User: The target is an ancillary subunit of the SecYEG translocon from Pseudomonadota, possibly just one domain of it, and the binder is a nanobody.

Target: MNEYETEEQQVAALKKWWKENSSTLIIGLLIGVSALYGWRYYAEQNNVHAVQASDLYMQIAQSVTLQTIDDKTLDINNKLINDYSDTPYAALSSLALAKYEYEKNNIENAAAQLELAIKHANEDTVKQIARLRLIRIYIEQKKYTEAETILNSEHDSAYDAQFAELKGDVYSAQGNLAQARVAYDEAIKLQGFSASKWLKLKRQNLGA

Starting binder: EVQLVESGGGLVQAGGSLRLSCVASGIGANLFFMAWYRQPPGNERDWVATILGGGTSYADSVKGRFTVSRDNAKNTLYLQMNSLEPEDTATYYCWDALEFIWGQGTLVTVSS

Computed backbone of the complex, before any changes:
């Protein structure tokens, strides 16, 4: 078969193929377009969800800063916890309220908010921040067993220096000065040039 | 207590670059939720950039020119400022959105 099709035969073959396949091609295109729009709609809803959580958190942050916590603020916090716990802002709101409660000398309420932040944290950074703050409250309350329980938990090596400093704080508060010196020296070594003057002062106050 | 110290400000020619640093220190110090603000002379503080977890956002006036980043090992927040314009002249502040604490600020002057 060495005959070449004429231009008319080529056009006719194309028209026949299009007629026989156009329904399938159109249906496939509609499915593909619908899937793309469905995915785009889903992505836009997730973005709006995160923006709404951010706006609610900023209202919490403002109320904490101004010391104006009221029923509206508590309703916003409940909304973040119930409807936005998949965002970081739910746990962050609990951290902000813990700061408020601590500043009001409501130490037990501050601890409860920090435990709530740990429970709802969906990123390890927020969980560890809440843990570090809770340890400080436990030391203040002389709850050294509770503090040590958190201090002995696993954590990312990025927190080694802060955990070492808090170990020093626990040992110092217990009067275990030799162990406090070792823990503070470890914290200073791990922080290097970034070691705070406060950490160095706490170590210095223990002597040799 | 968390403390923030900015550095890296100075005088730079228009079109130049500067990198600002903000070192966070103290127990509980972290860079999870941080922002840069700036206060032009005689004006209010304006938002510049935010970093929250792995996400960043920027004011329209600085998009494409400024980049916020952090080094968690050093507890240092950075603002890389490129293609500086005289309108970028301001005191730049870092803000900790978890502790509600401001740094002392670092002055950036952009001359033509």
């Amino acid at each position: 078969m060495n005959e070449y099709e004429t231009e008319e035969q080529q056009v006719a073959a194309l028209k026949k193929w299009w007629k026989e396949n156009s329904s399938t091609l159109i249906i496939g295109l509609l499915i593909g377009v619908s899937a793309l729009y469905g995915w785009r709609y889903y992505a836009e809803q997730n973005n709006v969800h995160a923006v709404q959580a951010s706006d609610l958190y900023m209202q919490i942050a403002q109320s904490v800063t101004l010391q104006t916590i009221d029923d509206k603020t508590l309703d916003i916090n409940n909304k973040l916890i119930n409807d936005y716990s998949d965002t970081p802002y739910a746990a962050l709101s609990s951290l902000a309220l813990a700061k408020y409660e601590y500043e009001k000398n409501n130490i037990e309420n501050a601890a409860a908010q920090l435990e709530l932040a740990i429970k709802h944290a969906n990123e390890d950074t927020v969980k560890q921040i809440a843990r570090l703050r809770l340890i400080r409250i436990y030391i203040e309350q002389k709850k050294y067993t509770e503090a040590e329980t958190i201090l002995n938990s696993e954590h990312d090596s990025a927190y080694d220096a802060q955990f070492a400093e808090l170990k020093g704080d626990v040992y110092s508060a217990q009067g275990n000065l030799a162990q406090a010196r070792v823990a503070y020296d470890e914290a200073i070594k791990l922080q290097g040039f970034s070691a705070s003057k406060w950490l160095k002062l706490k170590r210095q106050n223990l002597g040799a | 207590e968390v403390q923030l110290v900015e550095s890296g400000g100075g005088l730079v020619q228009a079109g130049g670059s500067l990198r600002l640093s903000c070192v966070a220190s103290g127990i509980g110090a972290n860079l999870f939720f941080m922002a840069w603000y700036r206060q032009p002379p005689g004006n209010e503080r304006d938002w510049v950039a935010t970093i929250l977890g792995g996400g960043t956002s920027y004011a329209d006036s600085v998009k494409g020119r400024f980049t916020v980043s952090r080094d968690n090992a050093k507890n240092t927040l950075y603002l890389q400022m490129n293609s500086l314009e005289p309108e970028d002249t301001a005191t730049y502040y870092c803000w900790d959105a978890l502790e509600f604490i401001w740094g002392q600020g670092t002055l950036v002057t952009v001359s033509s």

What is the site like?

Advisor: It is mostly helical, with hydrophobic target residues such as Tyr57, Tyr89 and Leu92 alongside the charged Glu123 and Arg133. Numbering is sequential along each chain, not an antibody scheme. Every structure here, and every gain, loss or tie, is a computational estimate rather than a measurement. Each mutant of the binder is compared with the reference, the best design so far.

User: The binder's Leu98, in CDR3, rests against target Leu92. Where does leucine 98 to isoleucine land relative to the starting design?

Advisor: Above it in predicted binding, so it becomes the reference. Ile98 still meets Leu92. Its branching near the backbone may fit better, but the contacts don't explain the gain.

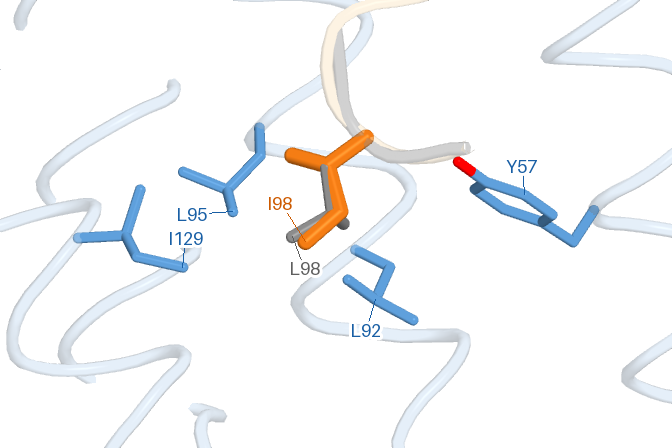
Leucine 98 to isoleucine near target Tyr57, Leu92, Leu95 and Ile129, with the old side chain gray, the new one orange and target residues blue. Each close-up shows one of several predicted models, with close polar atoms joined by dashes; some don't hold up in repeat predictions, and the text doesn't count them.

User: Binder Thr56, in CDR2, has no lasting contact, while Ala97, in CDR3, hydrogen-bonds through its backbone to target Tyr57. Would you keep threonine 56 to isoleucine with alanine 97 to glycine?

Advisor: Keep both; predicted binding improves. Ile56 stays clear of the target and Gly97 retains the hydrogen bond. The binder shifts, bringing its Phe100 against Tyr57, while its Gly28 and Asn30 lose their hold on target Gln162 and Ile129. Glycine may let the loop settle differently, but neither substitution is isolated.

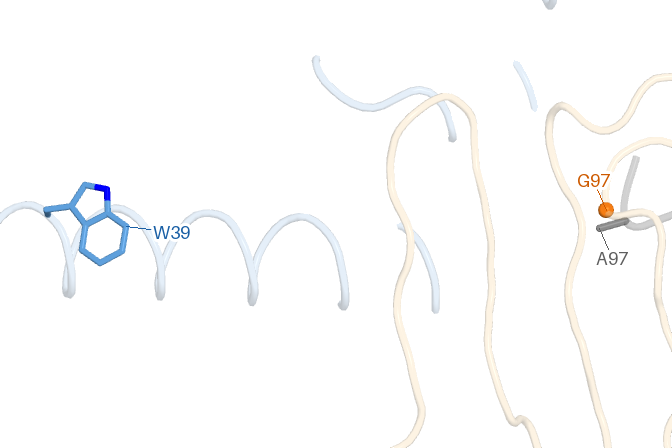
Alanine 97 to glycine, shown with target Trp39.

User: Binder Ile27, in CDR1, has no steady partner in this pose. Would isoleucine 27 to leucine be preferred?

Advisor: No; neither is predicted to bind better, so the reference stands. Leu27 reaches target Arg136, apparently to little benefit.

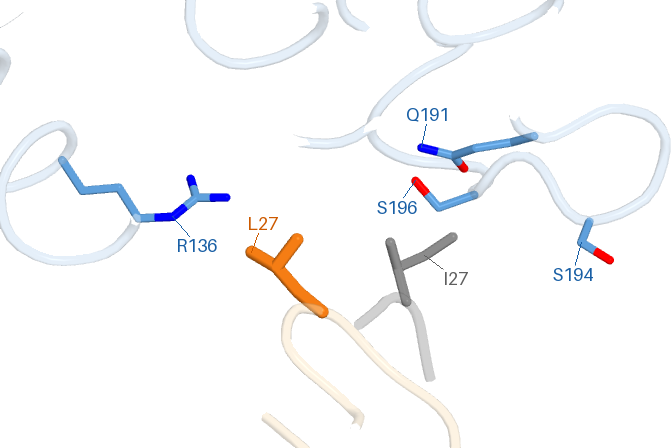
Isoleucine 27 to leucine near target Arg136, Gln191, Ser194 and Ser196.

User: Binder Phe33, in CDR1, lies against target Tyr57, Tyr89 and Leu92. Where does phenylalanine 33 to glycine land?

Advisor: Far below the reference in the predictions. Gly33 holds no contact, and the pose changes, with binder Leu52 moving onto Leu92. Removing the ring probably leaves this hydrophobic patch poorly covered.

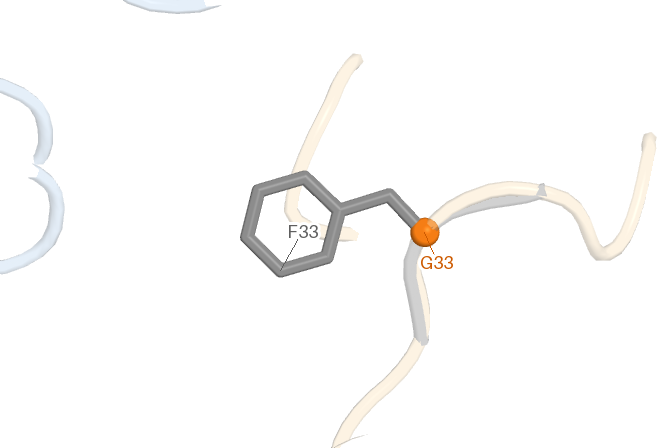
Phenylalanine 33 to glycine, with no target residue close enough to draw.

User: Binder Gly54, in CDR2, has no regular contact, and Phe100, in CDR3, touches target Tyr57, Ala61, Val64, Ala96 and Lys99. Keep or drop glycine 54 to aspartate with phenylalanine 100 to leucine?

Advisor: Keep it as the new reference; modelled binding improves. Asp54 finds no partner, and Leu100 covers only Ala61 and Val64. Leucine may sit more comfortably on that helix, though the contacts don't account for the gain and either substitution could be responsible.

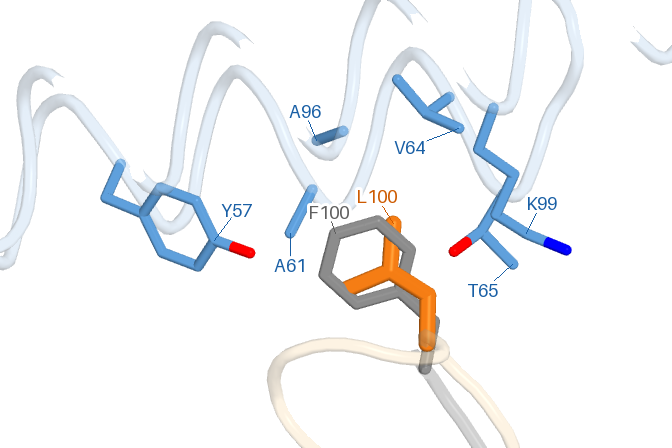
Phenylalanine 100 to leucine near target Tyr57, Ala61, Val64, Thr65, Ala96 and Lys99.

User: In CDR1, binder Asn30 grazes target Ile129, and Phe32 leans on target Glu123, Thr125 and Val126. Would asparagine 30 to phenylalanine with phenylalanine 32 to proline be preferred?

Advisor: No, the reference is predicted to bind better. Phe30 meets target Tyr159, Pro32 moves to Ile129, and binder Ile98 trades Leu92 for Ile129. Losing the ring at 32 is a plausible cause, although both positions change together.

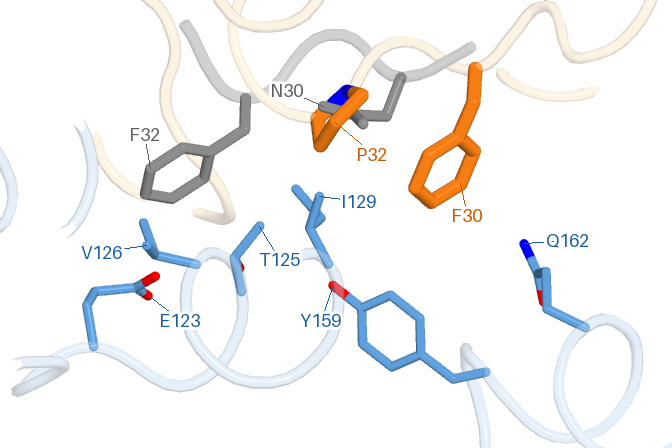
Asparagine 30 to phenylalanine and phenylalanine 32 to proline near target Glu123, Thr125, Val126, Ile129 and Tyr159.

User: Binder Ile98 sits on target Leu92. Where does isoleucine 98 to tryptophan land?

Advisor: Far below the reference in predicted binding. No reliable pose emerges, so its contacts are unknown. The indole may simply be too large for the space.

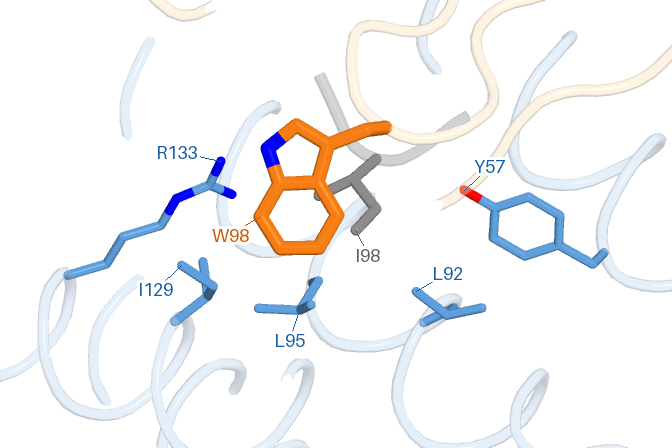
Isoleucine 98 to tryptophan near target Tyr57, Leu92, Leu95, Ile129 and Arg133.

User: Would you keep asparagine 30 to lysine with phenylalanine 33 to glycine? Binder Asn30 skims target Ile129, and Phe33 covers Tyr57, Tyr89 and Leu92.

Advisor: Drop it; predicted binding suffers badly. Lys30 only brushes target Tyr159, Gly33 has no partner, and binder Ile98 picks up Ile129. Gly33 alone gives a large loss too, so the missing ring is probably explanation enough.

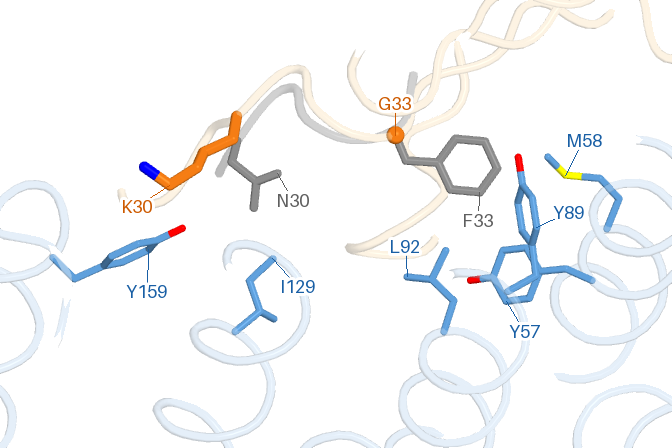
Asparagine 30 to lysine and phenylalanine 33 to glycine near target Tyr57, Tyr89, Leu92, Ile129 and Tyr159.

User: Would phenylalanine 33 to isoleucine be preferred, at that same patch of target Tyr57, Tyr89 and Leu92?

Advisor: No, the computed advantage stays with the reference. Ile33 keeps Tyr57 and Leu92 but misses Tyr89, while binder Leu100 adds target Ala96. The loss is smaller than with glycine, suggesting that an aliphatic side chain partly replaces the ring.

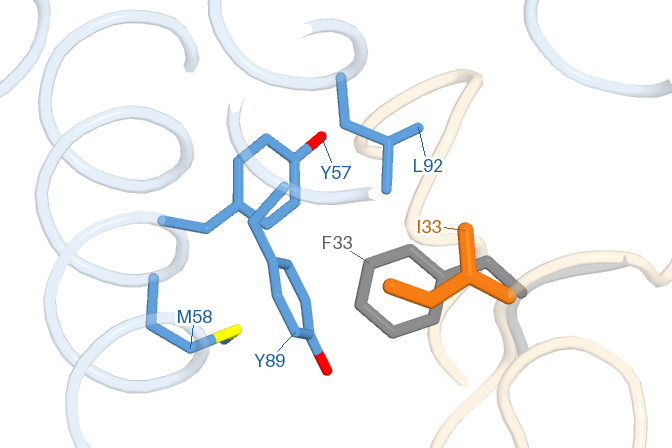
Phenylalanine 33 to isoleucine near target Tyr57, Met58, Tyr89 and Leu92.

User: Binder Phe32 rests on target Glu123, Thr125 and Val126. Where does phenylalanine 32 to tryptophan land?

Advisor: On par in the predictions, leaving the reference unchanged. Trp32 keeps those partners and adds target Pro88, and binder Leu100 reaches Ala96. There seems to be room for a larger ring, but no reward.

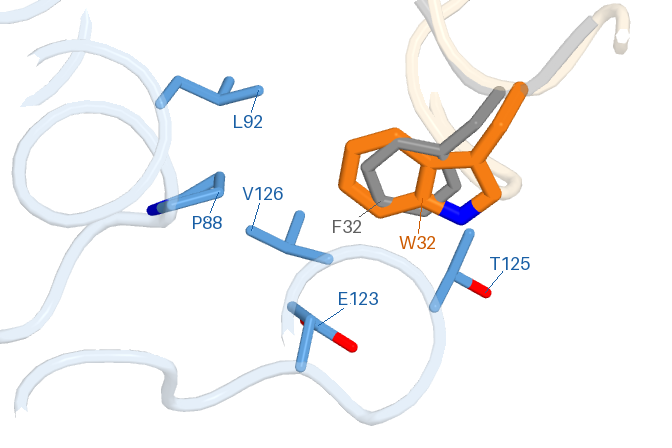
Phenylalanine 32 to tryptophan near target Pro88, Leu92, Glu123, Thr125 and Val126.

User: Binder Trp95, in CDR3, lies on target Met58 and Ala61, and Phe33 on Tyr57, Tyr89 and Leu92. Keep or drop phenylalanine 33 to leucine with tryptophan 95 to arginine?

Advisor: Drop it; modelled binding falls sharply. The binder repositions, Leu33 just brushes target Val33 and Tyr57, and Arg95 hydrogen-bonds to target Thr65. That bond probably cannot repay the lost aromatic packing, though each substitution's share is unknown.

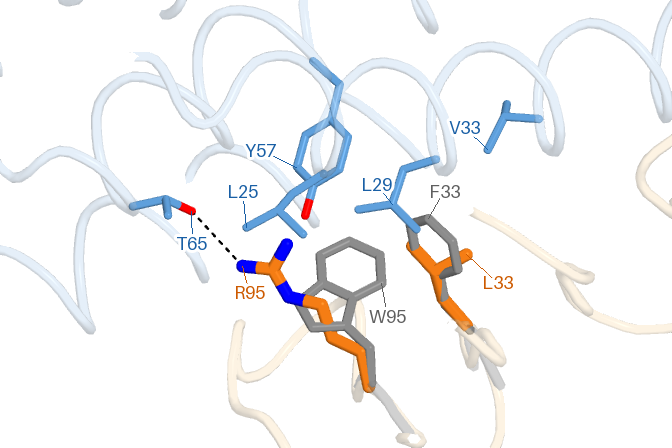
Phenylalanine 33 to leucine and tryptophan 95 to arginine near target Leu25, Leu29, Val33, Tyr57 and Thr65.

User: Would isoleucine 98 to alanine be preferred, where binder Ile98 meets target Leu92?

Advisor: No, the reference is expected to bind better. Ala98 makes only glancing contact with target Tyr57, Leu92 and Arg133. In the shifted pose, binder Ile27 reaches target Glu165 and Leu166, and Gly28 regains its backbone hydrogen bond to Gln162. Alanine likely underfills the space beside Leu92.

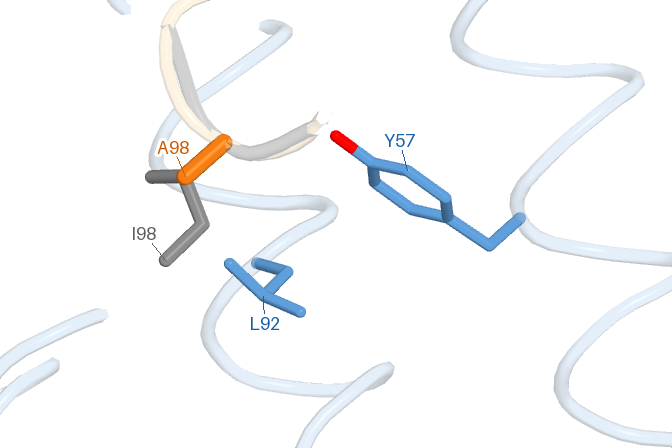
Isoleucine 98 to alanine near target Tyr57 and Leu92.

User: Binder Phe32 contacts target Glu123, Thr125 and Val126, while Ile56 has no steady partner. Where does phenylalanine 32 to tyrosine with isoleucine 56 to threonine land?

Advisor: Level with the reference in predicted binding, so neither is carried forward. Tyr32 keeps the packing and adds a hydrogen bond to Glu123; Thr56 stays out of contact. Both substitutions may matter little, unless their effects cancel.

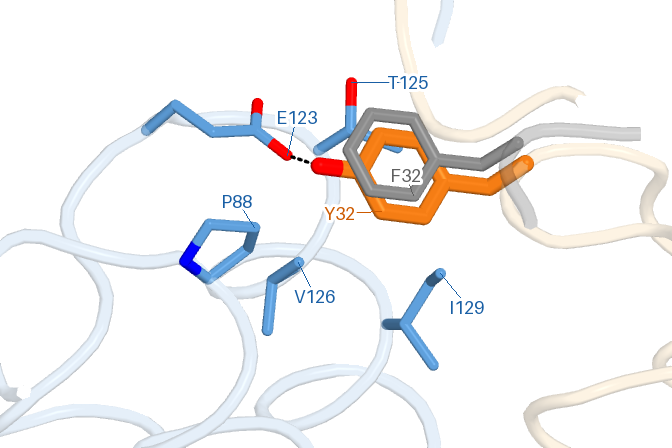
Phenylalanine 32 to tyrosine near target Pro88, Glu123, Thr125, Val126 and Ile129.

User: Would you keep phenylalanine 32 to isoleucine, at the same spot on target Glu123, Thr125 and Val126?

Advisor: Drop it; computed binding suffers. Ile32 retains only Thr125, while binder Leu52 gains Leu92. A flat ring seems to span this surface better than a short, branched side chain.

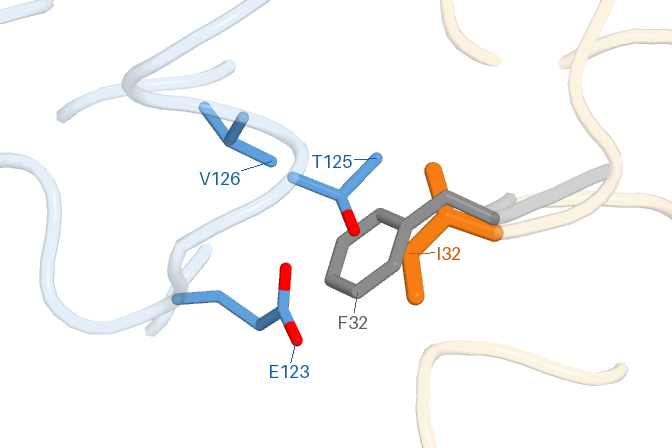
Phenylalanine 32 to isoleucine near target Glu123, Thr125 and Val126.

User: Binder Leu52, in CDR2, nestles against target Pro88 and Tyr89, and Phe32 against Glu123, Thr125 and Val126. Would phenylalanine 32 to arginine with leucine 52 to proline be preferred?

Advisor: No, the reference is predicted to bind far better. Arg32 forms a salt bridge with Glu123. Pro52 touches target Ser54 and makes a backbone hydrogen bond to Tyr89. The pose moves, and binder Leu100 exchanges Ala61 for Ala96. The polar gains apparently fail to offset the lost packing, and proline may also distort CDR2.

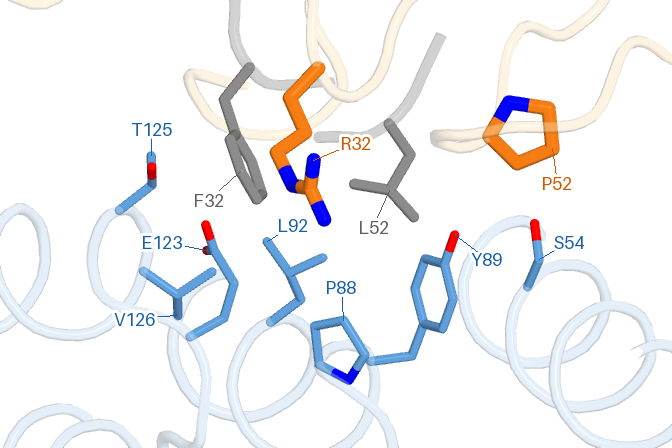
Phenylalanine 32 to arginine and leucine 52 to proline near target Ser54, Pro88, Tyr89, Glu123, Thr125 and Val126.

User: With binder Phe32 on that same patch and Ile98 on target Leu92, where does phenylalanine 32 to tyrosine with isoleucine 98 to phenylalanine land?

Advisor: Far below the reference in modelled binding. Tyr32 again keeps its packing and hydrogen-bonds to Glu123, while Phe98 touches target Leu92, Leu95, Ile129 and Arg133 in an altered pose. Since Tyr32 appears tolerated in the earlier mutant and Trp98 does not, crowding at 98 is the likelier cause.

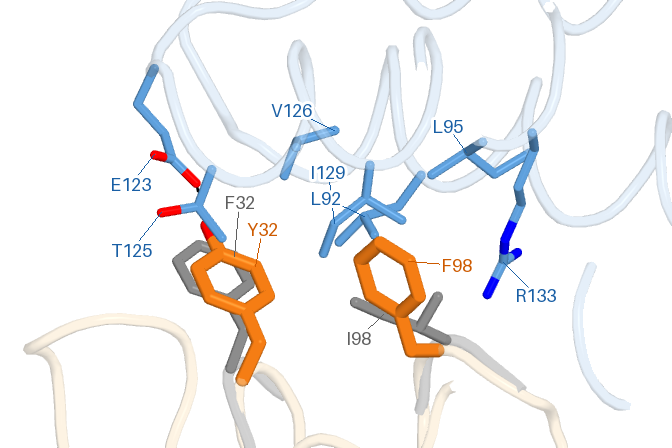
Phenylalanine 32 to tyrosine and isoleucine 98 to phenylalanine near target Leu92, Leu95, Glu123, Ile129 and Arg133.

User: Binder Gly55, in CDR2, has no lasting contact, and Leu100 sits on target Ala61 and Val64. Keep or drop glycine 55 to isoleucine with leucine 100 to phenylalanine?

Advisor: Drop it; predicted binding weakens. Ile55 finds no partner, and Phe100 adds target Tyr57 and Ala96. The binder shifts, and its Glu99 gains a salt bridge to target Lys99. This fits a preference for leucine at 100, but replacing Gly55 could also strain CDR2.

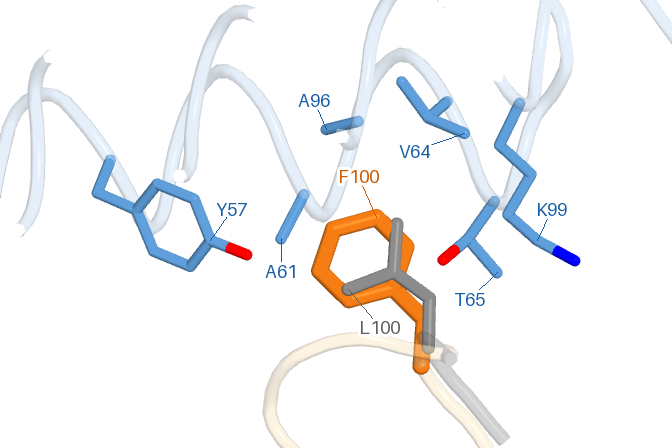
Leucine 100 to phenylalanine near target Tyr57, Ala61, Val64, Thr65, Ala96 and Lys99.

User: Which design is best overall?

Advisor: The one carrying glycine 54 to aspartate, threonine 56 to isoleucine, alanine 97 to glycine, leucine 98 to isoleucine and phenylalanine 100 to leucine. It is predicted to bind far better than the starting design, with a confidently modelled interface.

Final binder: EVQLVESGGGLVQAGGSLRLSCVASGIGANLFFMAWYRQPPGNERDWVATILGDGISYADSVKGRFTVSRDNAKNTLYLQMNSLEPEDTATYYCWDGIELIWGQGTLVTVSS

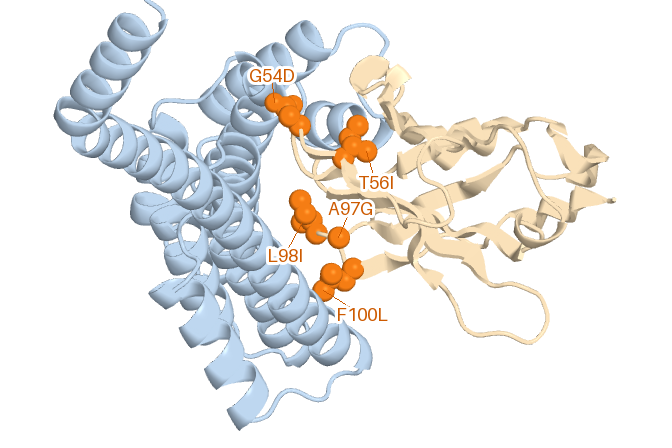
The final complex, with the target pale blue, the binder pale orange and side chains that differ from the start as orange spheres.

User: What does this target want from a binder?

Advisor: The predictions favor well-fitted hydrophobic packing. At binder position 33 they favor phenylalanine, spanning target Tyr57, Tyr89 and Leu92. At 32 they favor an aromatic ring over target Glu123, Thr125 and Val126, with phenylalanine, tryptophan and apparently tyrosine all serving. At 98 they favor isoleucine against target Leu92, ahead of leucine, smaller alanine or bulky rings.

Binder Leu52 on target Pro88 and Tyr89, Trp95 on Met58 and Ala61, and Leu100 on Ala61 and Val64 extend the packing, though none is varied alone. Binder Gly97 supplies a backbone hydrogen bond to target Tyr57, and binder Glu99, never varied, a salt bridge to target Arg133.

The predictions argue against removing the rings at 32 and 33, putting a ring at 98, or trading hydrophobic packing for charged side chains. Extra contacts alone do not promise better predicted binding.